Mutating a nanobody against a cupin domain protein

The target is a cupin domain-containing protein from Campylobacterales: MNIFENLNIPKVGENFEALYEKDGILIERIISSDTPDIKEYSQPYDEWLVLLKGEATLEINHEMILLEVGDTKLIKKDTPHKVISTKKGTIWLCIHLKNR

Starting nanobody, numbered sequentially along the chain: QVQLVESGGGLVQAGGSLRLSCTASGRTSYIVVLAWFRQAPGKEREFLATVSLRLEKTYYMDSVKGRFTISRDKGKNTVYLQMDSLKPEDTAVYYCTALLPRDYDSYYWGQGTQVTVSS

Co-folded model of the target and the binder:
């Protein structure tokens, strides 16, 4: 599977596609529209992400963060965050670490 | 390296309008994102609206969509927040913020301007 191929760019929000899920690890490909839902998320586990294509702005703990290609971010469990803006077709790789 | 000054706050009756301004000075050519936040007494700071200069798009929280409009004047390094149909729940200190690329590792806030909406 090539992470840059067979994309389904949503008209609004993001598409989430599980690539691997085993032993408390979930790896997702996330594909953003140019119109994020701007909804607050907070997970009971850590998330690590990398932006592979495009660009995005996040709000994490009430502060804005610009992410460009190659940027990574660890979002600790129980941390409120939102996707504020995305370039159409932005690709993220996200790793959810559900084991504590 | 970037200074932000908000203005235009004040007292207004419910249903009224205000226009907030935020003027940036210093190394403003590197700004990528301008945004408005607010903080009501006893509450966390809340994102309201943003303009991405690189993407040339505006984004709004649902709570203010249709009532608030973010805009900017390119020639004056100024971003505006037009606030219409104001409610007492909109009473807060309103803050402007600017976000620069990673290479500048810079995230700037203004001092805030008070908006008070009376019933």
């Amino acid at each position: 599977m090539n992470i840059f191929e067979n994309l389904n760019i949503p008209k609004v929000g993001e598409n989430f596609e599980a690539l691997y899920e085993k032993d408390g690890i979930l790896i997702e490909r996330i594909i953003s529209s140019d119109t994020p839902d701007i909804k607050e998320y907070s997970q009971p586990y850590d998330e690590w992400l990398v932006l592979l294509k495009g660009e995005a702005t996040l709000e994490i703990n009430h502060e804005m963060i610009l992410l460009e290609v190659g940027d990574t971010k660890l979002i600790k469990k129980d941390t409120p965050h939102k996707v504020i803006s995305t370039k159409k077709g932005t690709i993220w790789l996200c790793i959810h670490l559900k084991n504590r | 390296q970037v200074q932000l000054v908000e203005s235009g706050g004040g007292l207004v009756q419910a249903g009224g309008s205000l226009r907030l301004s935020c003027t940036a000075s210093g190394r403003t050519s590197y700004i990528v994102v301008l945004a408005w936040f607010r903080q009501a007494p006893g509450k966390e700071r809340e994102f309201l609206a943003t303009v991405s200069l690189r993407l040339e798009k505006t984004y709004y929280m649902d709570s203010v969509k249709g009532r608030f409009t973010i805009s900017r004047d390119k020639g004056k390094n100024t971003v505006y927040l037009q606030m219409d149909s104001l409610k007492p729940e909109d009473t807060a200190v309103y803050y402007c913020t600017a976000l620069l690329p990673r290479d500048y590792d810079s995230y700037y806030w203004g001092q805030g301007t008070q908006v008070t909406v009376s019933s």

All structures and binding outcomes here are computed predictions, with no experimental measurements behind them.

1. Problem: With the starting nanobody as the template, does S52R+Y59Q+L99R+Y107R help or hurt predicted binding? Solution: It hurts badly, and the variant cannot be placed reliably. In the template, S52 grazes target E55, Y59 rests on target P36 and S85, and L99 covers target M64, I65 and L66. Y107 lies against target E63 and M64, hydrogen-bonding to the M64 backbone. Replacing nonpolar surface with polar and charged groups may undermine several contacts at once.

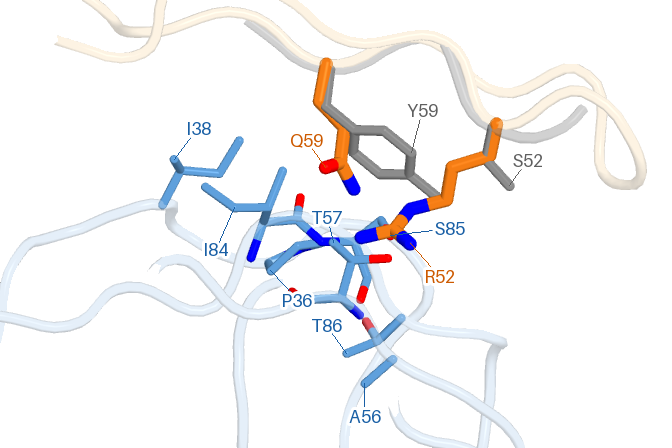
Y59Q and S52R, overlaid on the template's pose near target P36, I84 and S85, with old side chains gray, new ones orange and target residues blue. These views use one predicted model apiece and draw its polar contacts as dashes; the text goes by what most predictions agree on, which may be fewer bonds.

2. Problem: I need a binder at least as good as the template. Does K57G+L99R clear that bar? Solution: No, it is predicted to fall far short, with no dependable pose. Glycine cannot keep K57's salt bridge to target D34. L99R again brings a charge to the hydrophobic stretch at target M64 to L66, a plausible cause, though it is not tested alone.

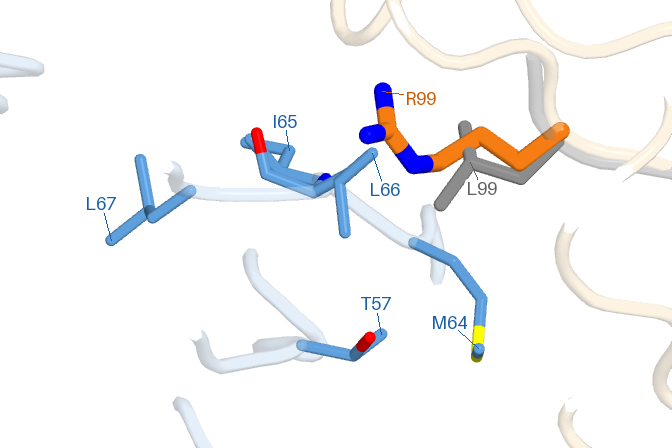
L99R, overlaid on the template's pose beside target M64, I65 and L66.

3. Problem: Briefly, what is the expected effect of A35L+L100D on binding? Solution: It is expected to diminish binding sharply, leaving the pose uncertain. The small A35 already touches target M64, so leucine may not fit. L100 only brushes target L66, but aspartate would put a charge near that nonpolar side chain.

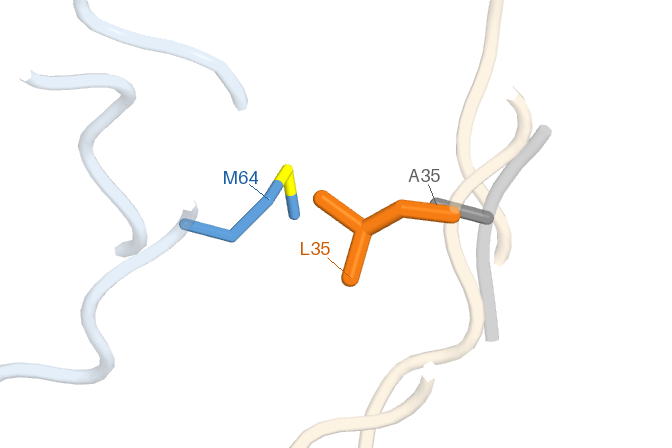
A35L, overlaid on the template's pose next to target M64.

4. Problem: Does S52G+P101F+R102K help or hurt? Solution: It hurts predicted binding severely, and no convincing complex forms. The original contacts are all faint: S52 with target E55, P101 with target L66 and E68, and R102 with target E68. They do not explain the result, although losing proline could alter the shape of the CDR3 loop.

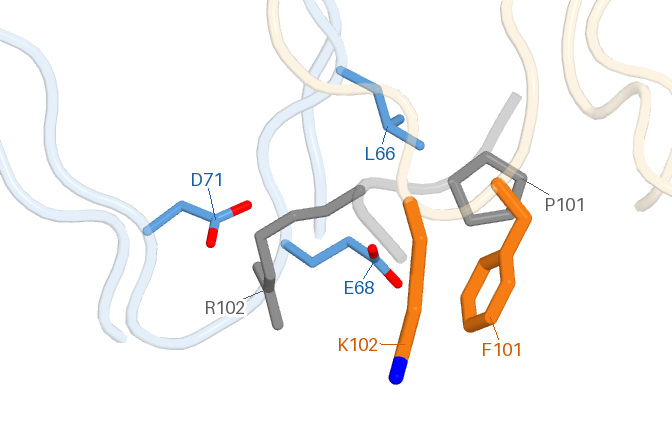
P101F and R102K, overlaid on the template's pose near target L66, E68 and D71.

5. Problem: Is A35G+S52D+L100F at least as good as the template? Solution: No, its predicted binding falls short. G35 loses alanine's contact with target M64, and D52 sets a negative charge near target E55, probably causing repulsion. F100 only skims target L66, as leucine does. A new backbone hydrogen bond between binder R102 and target E68 apparently cannot compensate.

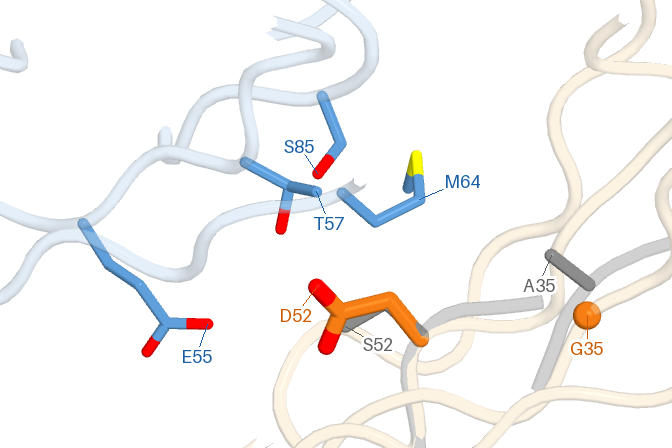
S52D and A35G, with target E55, T57, M64 and S85.

6. Problem: For my report, what should R54L+Y59H+Y107E do to binding? Solution: It is expected to weaken binding greatly, and the model finds no trustworthy pose. R54L removes the charge that pairs with target E55 and E68, while Y107E puts an acid where tyrosine meets target E63. Both seem ill suited to this acidic surface. Y59H also shrinks the ring that lies on target P36 and S85.

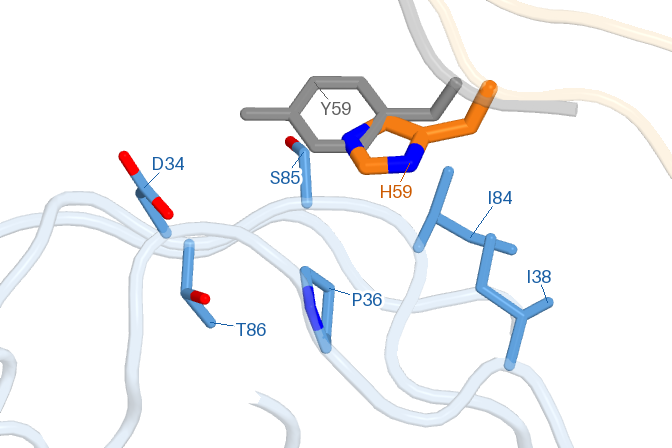
Y59H, with target P36, I38, I84 and S85.

7. Problem: Does A35L+L55S+L100W help or hurt? Solution: It hurts predicted binding badly, with no settled pose. Serine shortens the side chain that leans on target K87, and tryptophan adds bulk where L100 hardly reaches target L66. Both variants carrying A35L fare poorly, which suggests crowding at target M64 without proving it.

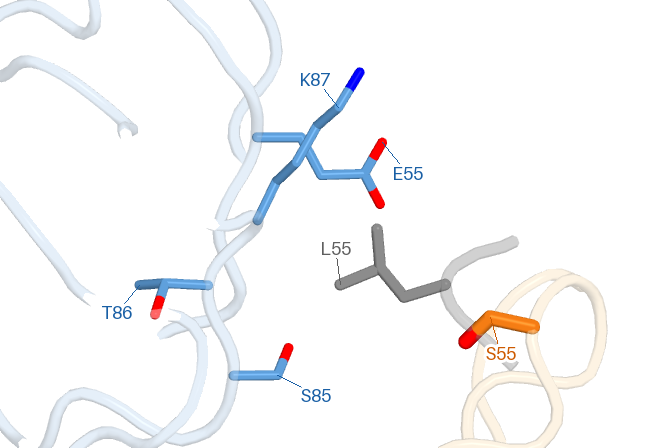
L55S, overlaid on the template's pose near target E55 and K87.

8. Problem: I need to match the template or better. Does L34Y+D103R manage that? Solution: Yes, it is predicted to surpass it, and becomes the template. D103 has no lasting target contact, whereas R103 forms a salt bridge with target E68. Nearby, binder P101 settles against E68, and binder R102 against target I65 and L67. The charge reversal is the likelier contributor, since position 34 makes no steady contact before or after, but an indirect role for Y34 remains possible.

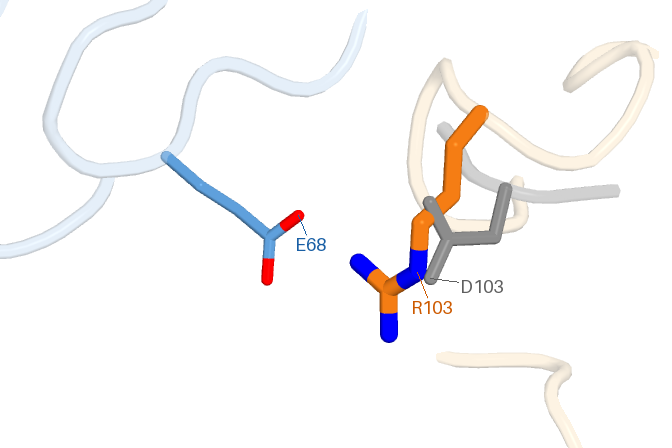
D103R, with target E68.

9. Problem: In short, how is R54K+L99Y expected to affect binding? Solution: It is expected to reduce binding heavily, and the pose becomes unreliable. Lysine keeps the charge but lacks the broad guanidinium group with which R54 bridges target E55 and E68. Tyrosine may be too large for leucine's place against target M64, I65 and L66.

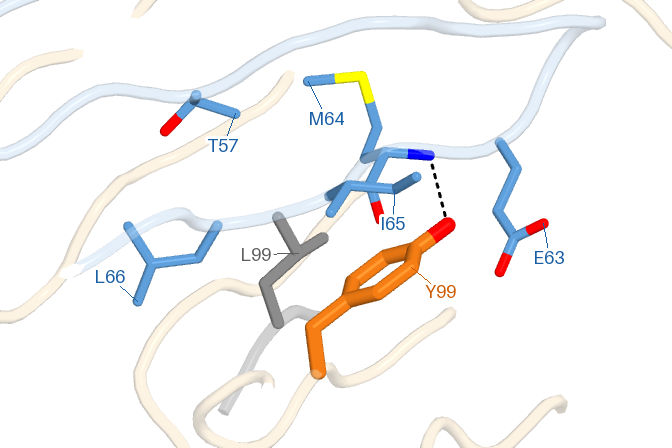
L99Y, with target M64, I65 and L66.

10. Problem: Does R102L+S106G+Y107Q help or hurt? Solution: It helps predicted binding, and this variant is the new template. L102 keeps arginine's contacts with target I65 and D71 but gives up L67 and a hydrogen bond to the T72 backbone. Q107 still touches target M64 and bonds to its backbone, so that bond needs no aromatic ring. Position 106 stays out of contact. Elsewhere, binder W109 hydrogen-bonds to target E63, binder A35 and Y59 gain contact with target M64 and I84 respectively, and binder L99 leaves target I65. No single mutation can be credited.

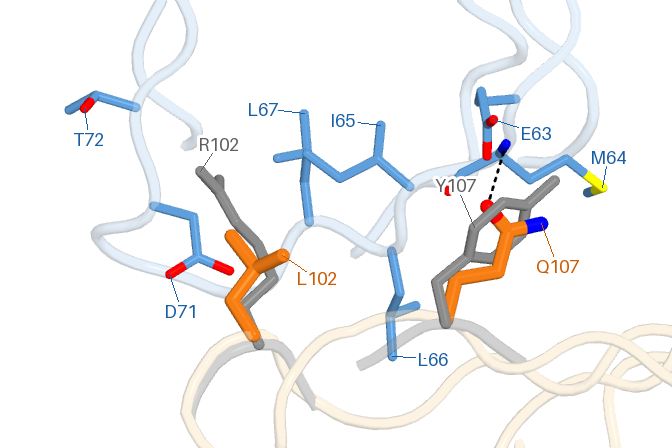
R102L and Y107Q, with target M64, I65, D71 and T72.

11. Problem: Does L55M+Y59S+L99W+R103I meet the standard of the template? Solution: No, it is predicted to fall well below it, without a credible pose. Isoleucine cannot form the salt bridge to target E68, and serine removes the ring covering target P36, I38, I84 and S85. Tryptophan may crowd target M64 and L66. L55M, beside target E55 and K87, looks milder, but the effects cannot be separated.

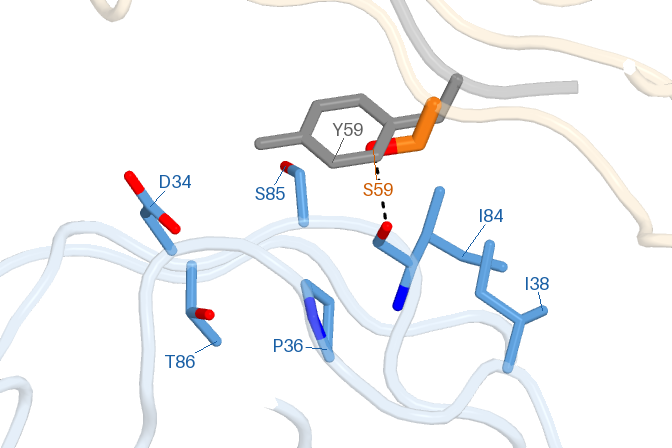
Y59S, with target P36, I38, I84 and S85.

12. Problem: A short answer, please: what is the expected effect of Y59N+L100Y+P101D? Solution: It is expected to diminish binding. N59 only grazes the patch that tyrosine covers, and D101 swaps a contact with target E68 for a like charge beside it. Y100 remains at the fringe of target L66. Binder E44 gains a hydrogen bond to target H62, but binder V32 and F47 lose hydrophobic contacts with target L66 and M64 respectively.

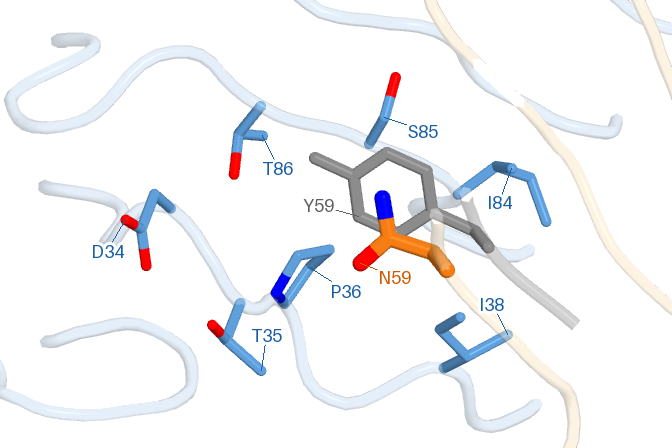
Y59N, with target P36, I38, I84 and S85.

13. Problem: Does S52N+E56G+Y59F+D105G help or hurt? Solution: It helps predicted binding, so the variant takes over as the template. N52 hydrogen-bonds to target E55, which serine scarcely reaches. F59 keeps the hydrophobic contacts with target I38 and I84 while releasing P36 and S85. Positions 56 and 105 make no steady contact, but removing two acids may suit the acidic target face. The gain comes despite losing binder K57's salt bridge to target D34 and binder W109's hydrogen bond to target E63.

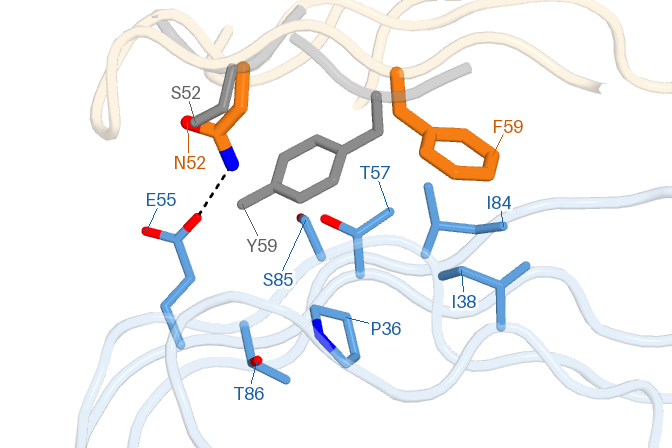
Y59F and S52N, with target I38, E55 and I84.

14. Problem: I need nothing weaker than the template. Does N52H+L55F+L100F+R103H qualify? Solution: No, it is predicted to miss by a wide margin. H52 preserves the hydrogen bond to target E55, and F100 still only brushes target L66. However, F55 loses leucine's contacts with target E55 and K87. H103 touches target E68 and hydrogen-bonds to D71 but forms no salt bridge. These losses probably outweigh a new backbone bond between binder L102 and target L66.

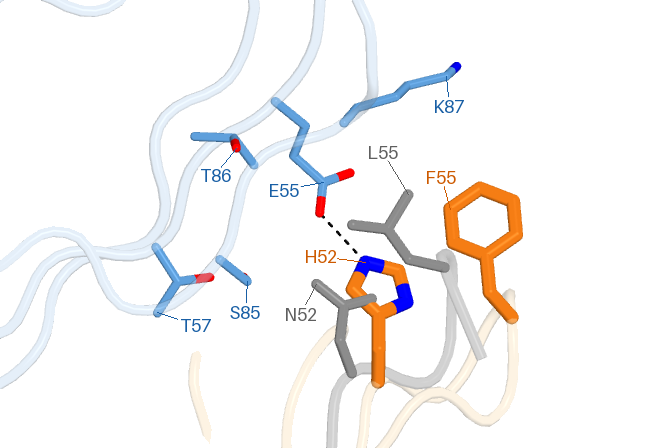
L55F and N52H, with target E55 and K87.

15. Problem: For the report, what is L99V+L102Y+Q107I expected to do? Solution: It is expected to lower binding. V99 still meets target M64 and L66, but Y102 loses target I65, retaining only D71. I107 touches target M64 yet has no polar side chain to bond with its backbone. Binder A35 also loses M64, so the hold on this strand seems looser.

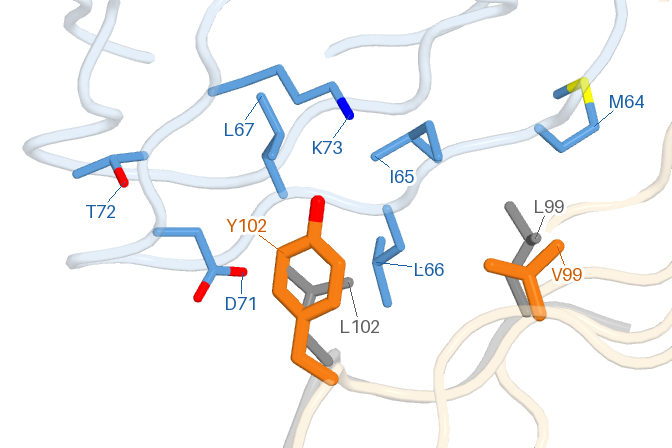
L102Y and L99V, with target M64, I65, L66 and D71.

16. Problem: Does K57R+F59L+L99Q+P101K help or hurt? Solution: It hurts predicted binding considerably. R57 adds a hydrogen bond to the target T86 backbone, L59 retains target I38 and I84, and binder R45 gains a salt bridge with target E63. But polar Q99 loses target L66, and while K101 touches target E68, binder R103 no longer pairs with it. The added polar contacts seem a poor trade for these two.

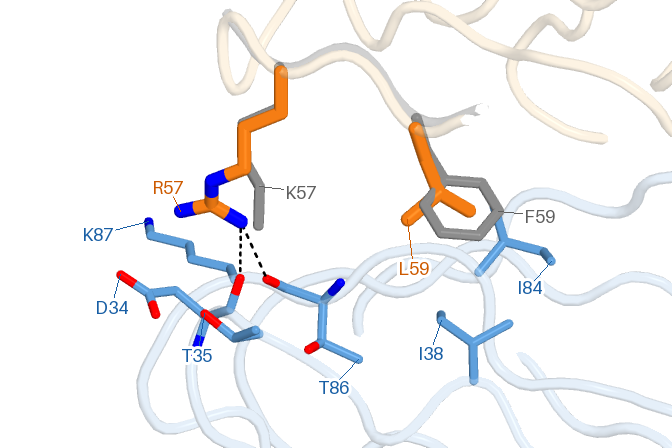
K57R and F59L, with target D34, I38, I84 and T86.

17. Problem: Does F59Y+L102R at least equal the template? Solution: No, restoring these two starting residues is predicted to fall short. Y59 touches target I38 and I84 just as phenylalanine does. R102 regains the hydrogen bond to the target T72 backbone and keeps D71, but loses I65. That hydrophobic contact may matter more here than the bond, though a cost from the tyrosine hydroxyl cannot be excluded.

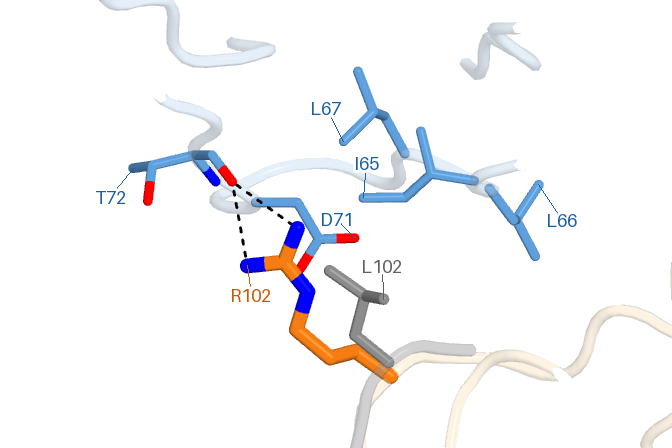
L102R, with target I65, D71 and T72.

18. Problem: Briefly, what effect is expected from V32I+L55Q+F59I+P101L? Solution: It is expected to diminish binding. I32 keeps target L66, while Q55 hydrogen-bonds to target E55 but loses K87. I59 makes only glancing contact with target I38 and I84. L101 still touches target E68, yet binder R103's salt bridge disappears again, suggesting that proline helps position the loop.

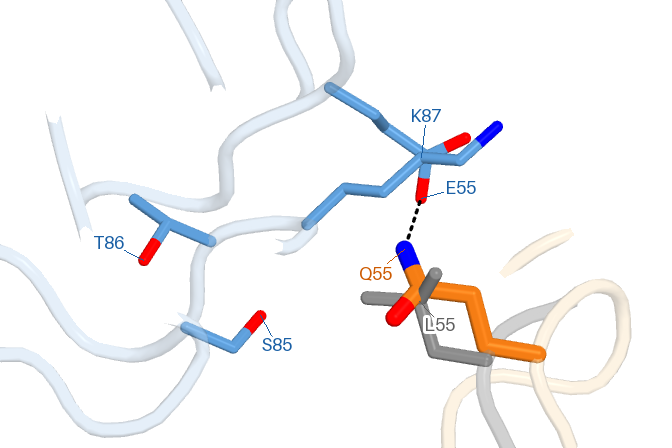
L55Q, with target E55 and K87.

The best design is variant 13, which carries L34Y+S52N+E56G+Y59F+R102L+D103R+D105G+S106G+Y107Q. It is predicted to bind far better than the start, with a confidently modelled interface: QVQLVESGGGLVQAGGSLRLSCTASGRTSYIVVYAWFRQAPGKEREFLATVNLRLGKTFYMDSVKGRFTISRDKGKNTVYLQMDSLKPEDTAVYYCTALLPLRYGGQYWGQGTQVTVSS

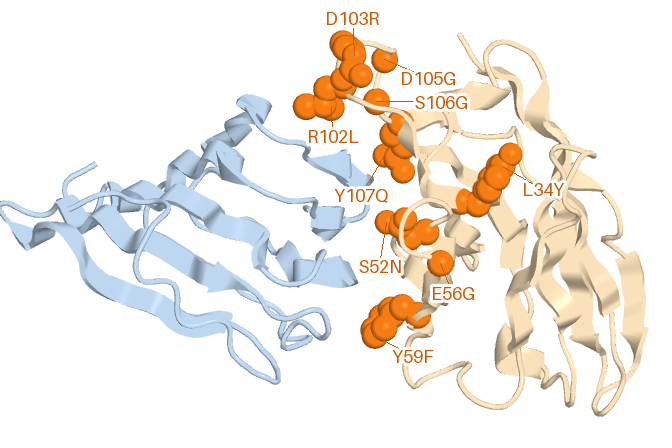
The final complex, with the target pale blue, the binder pale orange and side chains that differ from the start as orange spheres.

What does this target want from a binder? Every variant combines mutations, so preferences at single positions are inferences. The predictions favor well-fitted nonpolar side chains over the target's M64 to L66 strand: binder V32, a small A35, and leucines at 99 and 102, supported by framework F37 and F47. They also favor phenylalanine at 59 against target I38 and I84, and leucine at 55 against target E55 and K87.

Around these, the predictions favor binder arginines at 54, bridging target E55 and E68, and at 103, pairing with E68, with P101 retained nearby. Binder N52 supplies a hydrogen bond to target E55, while binder Q107 and K57 bond to the target backbone at M64 and D34 respectively. Framework E44 and R45 hold target H62.

The predictions disfavor acids at binder positions 52, 101 and 107, which face target glutamates, as well as extra bulk at 35 and small polar residues at 59. Every replacement tried for binder L99, whether charged, polar, larger or smaller, appears in a variant with weaker predicted binding.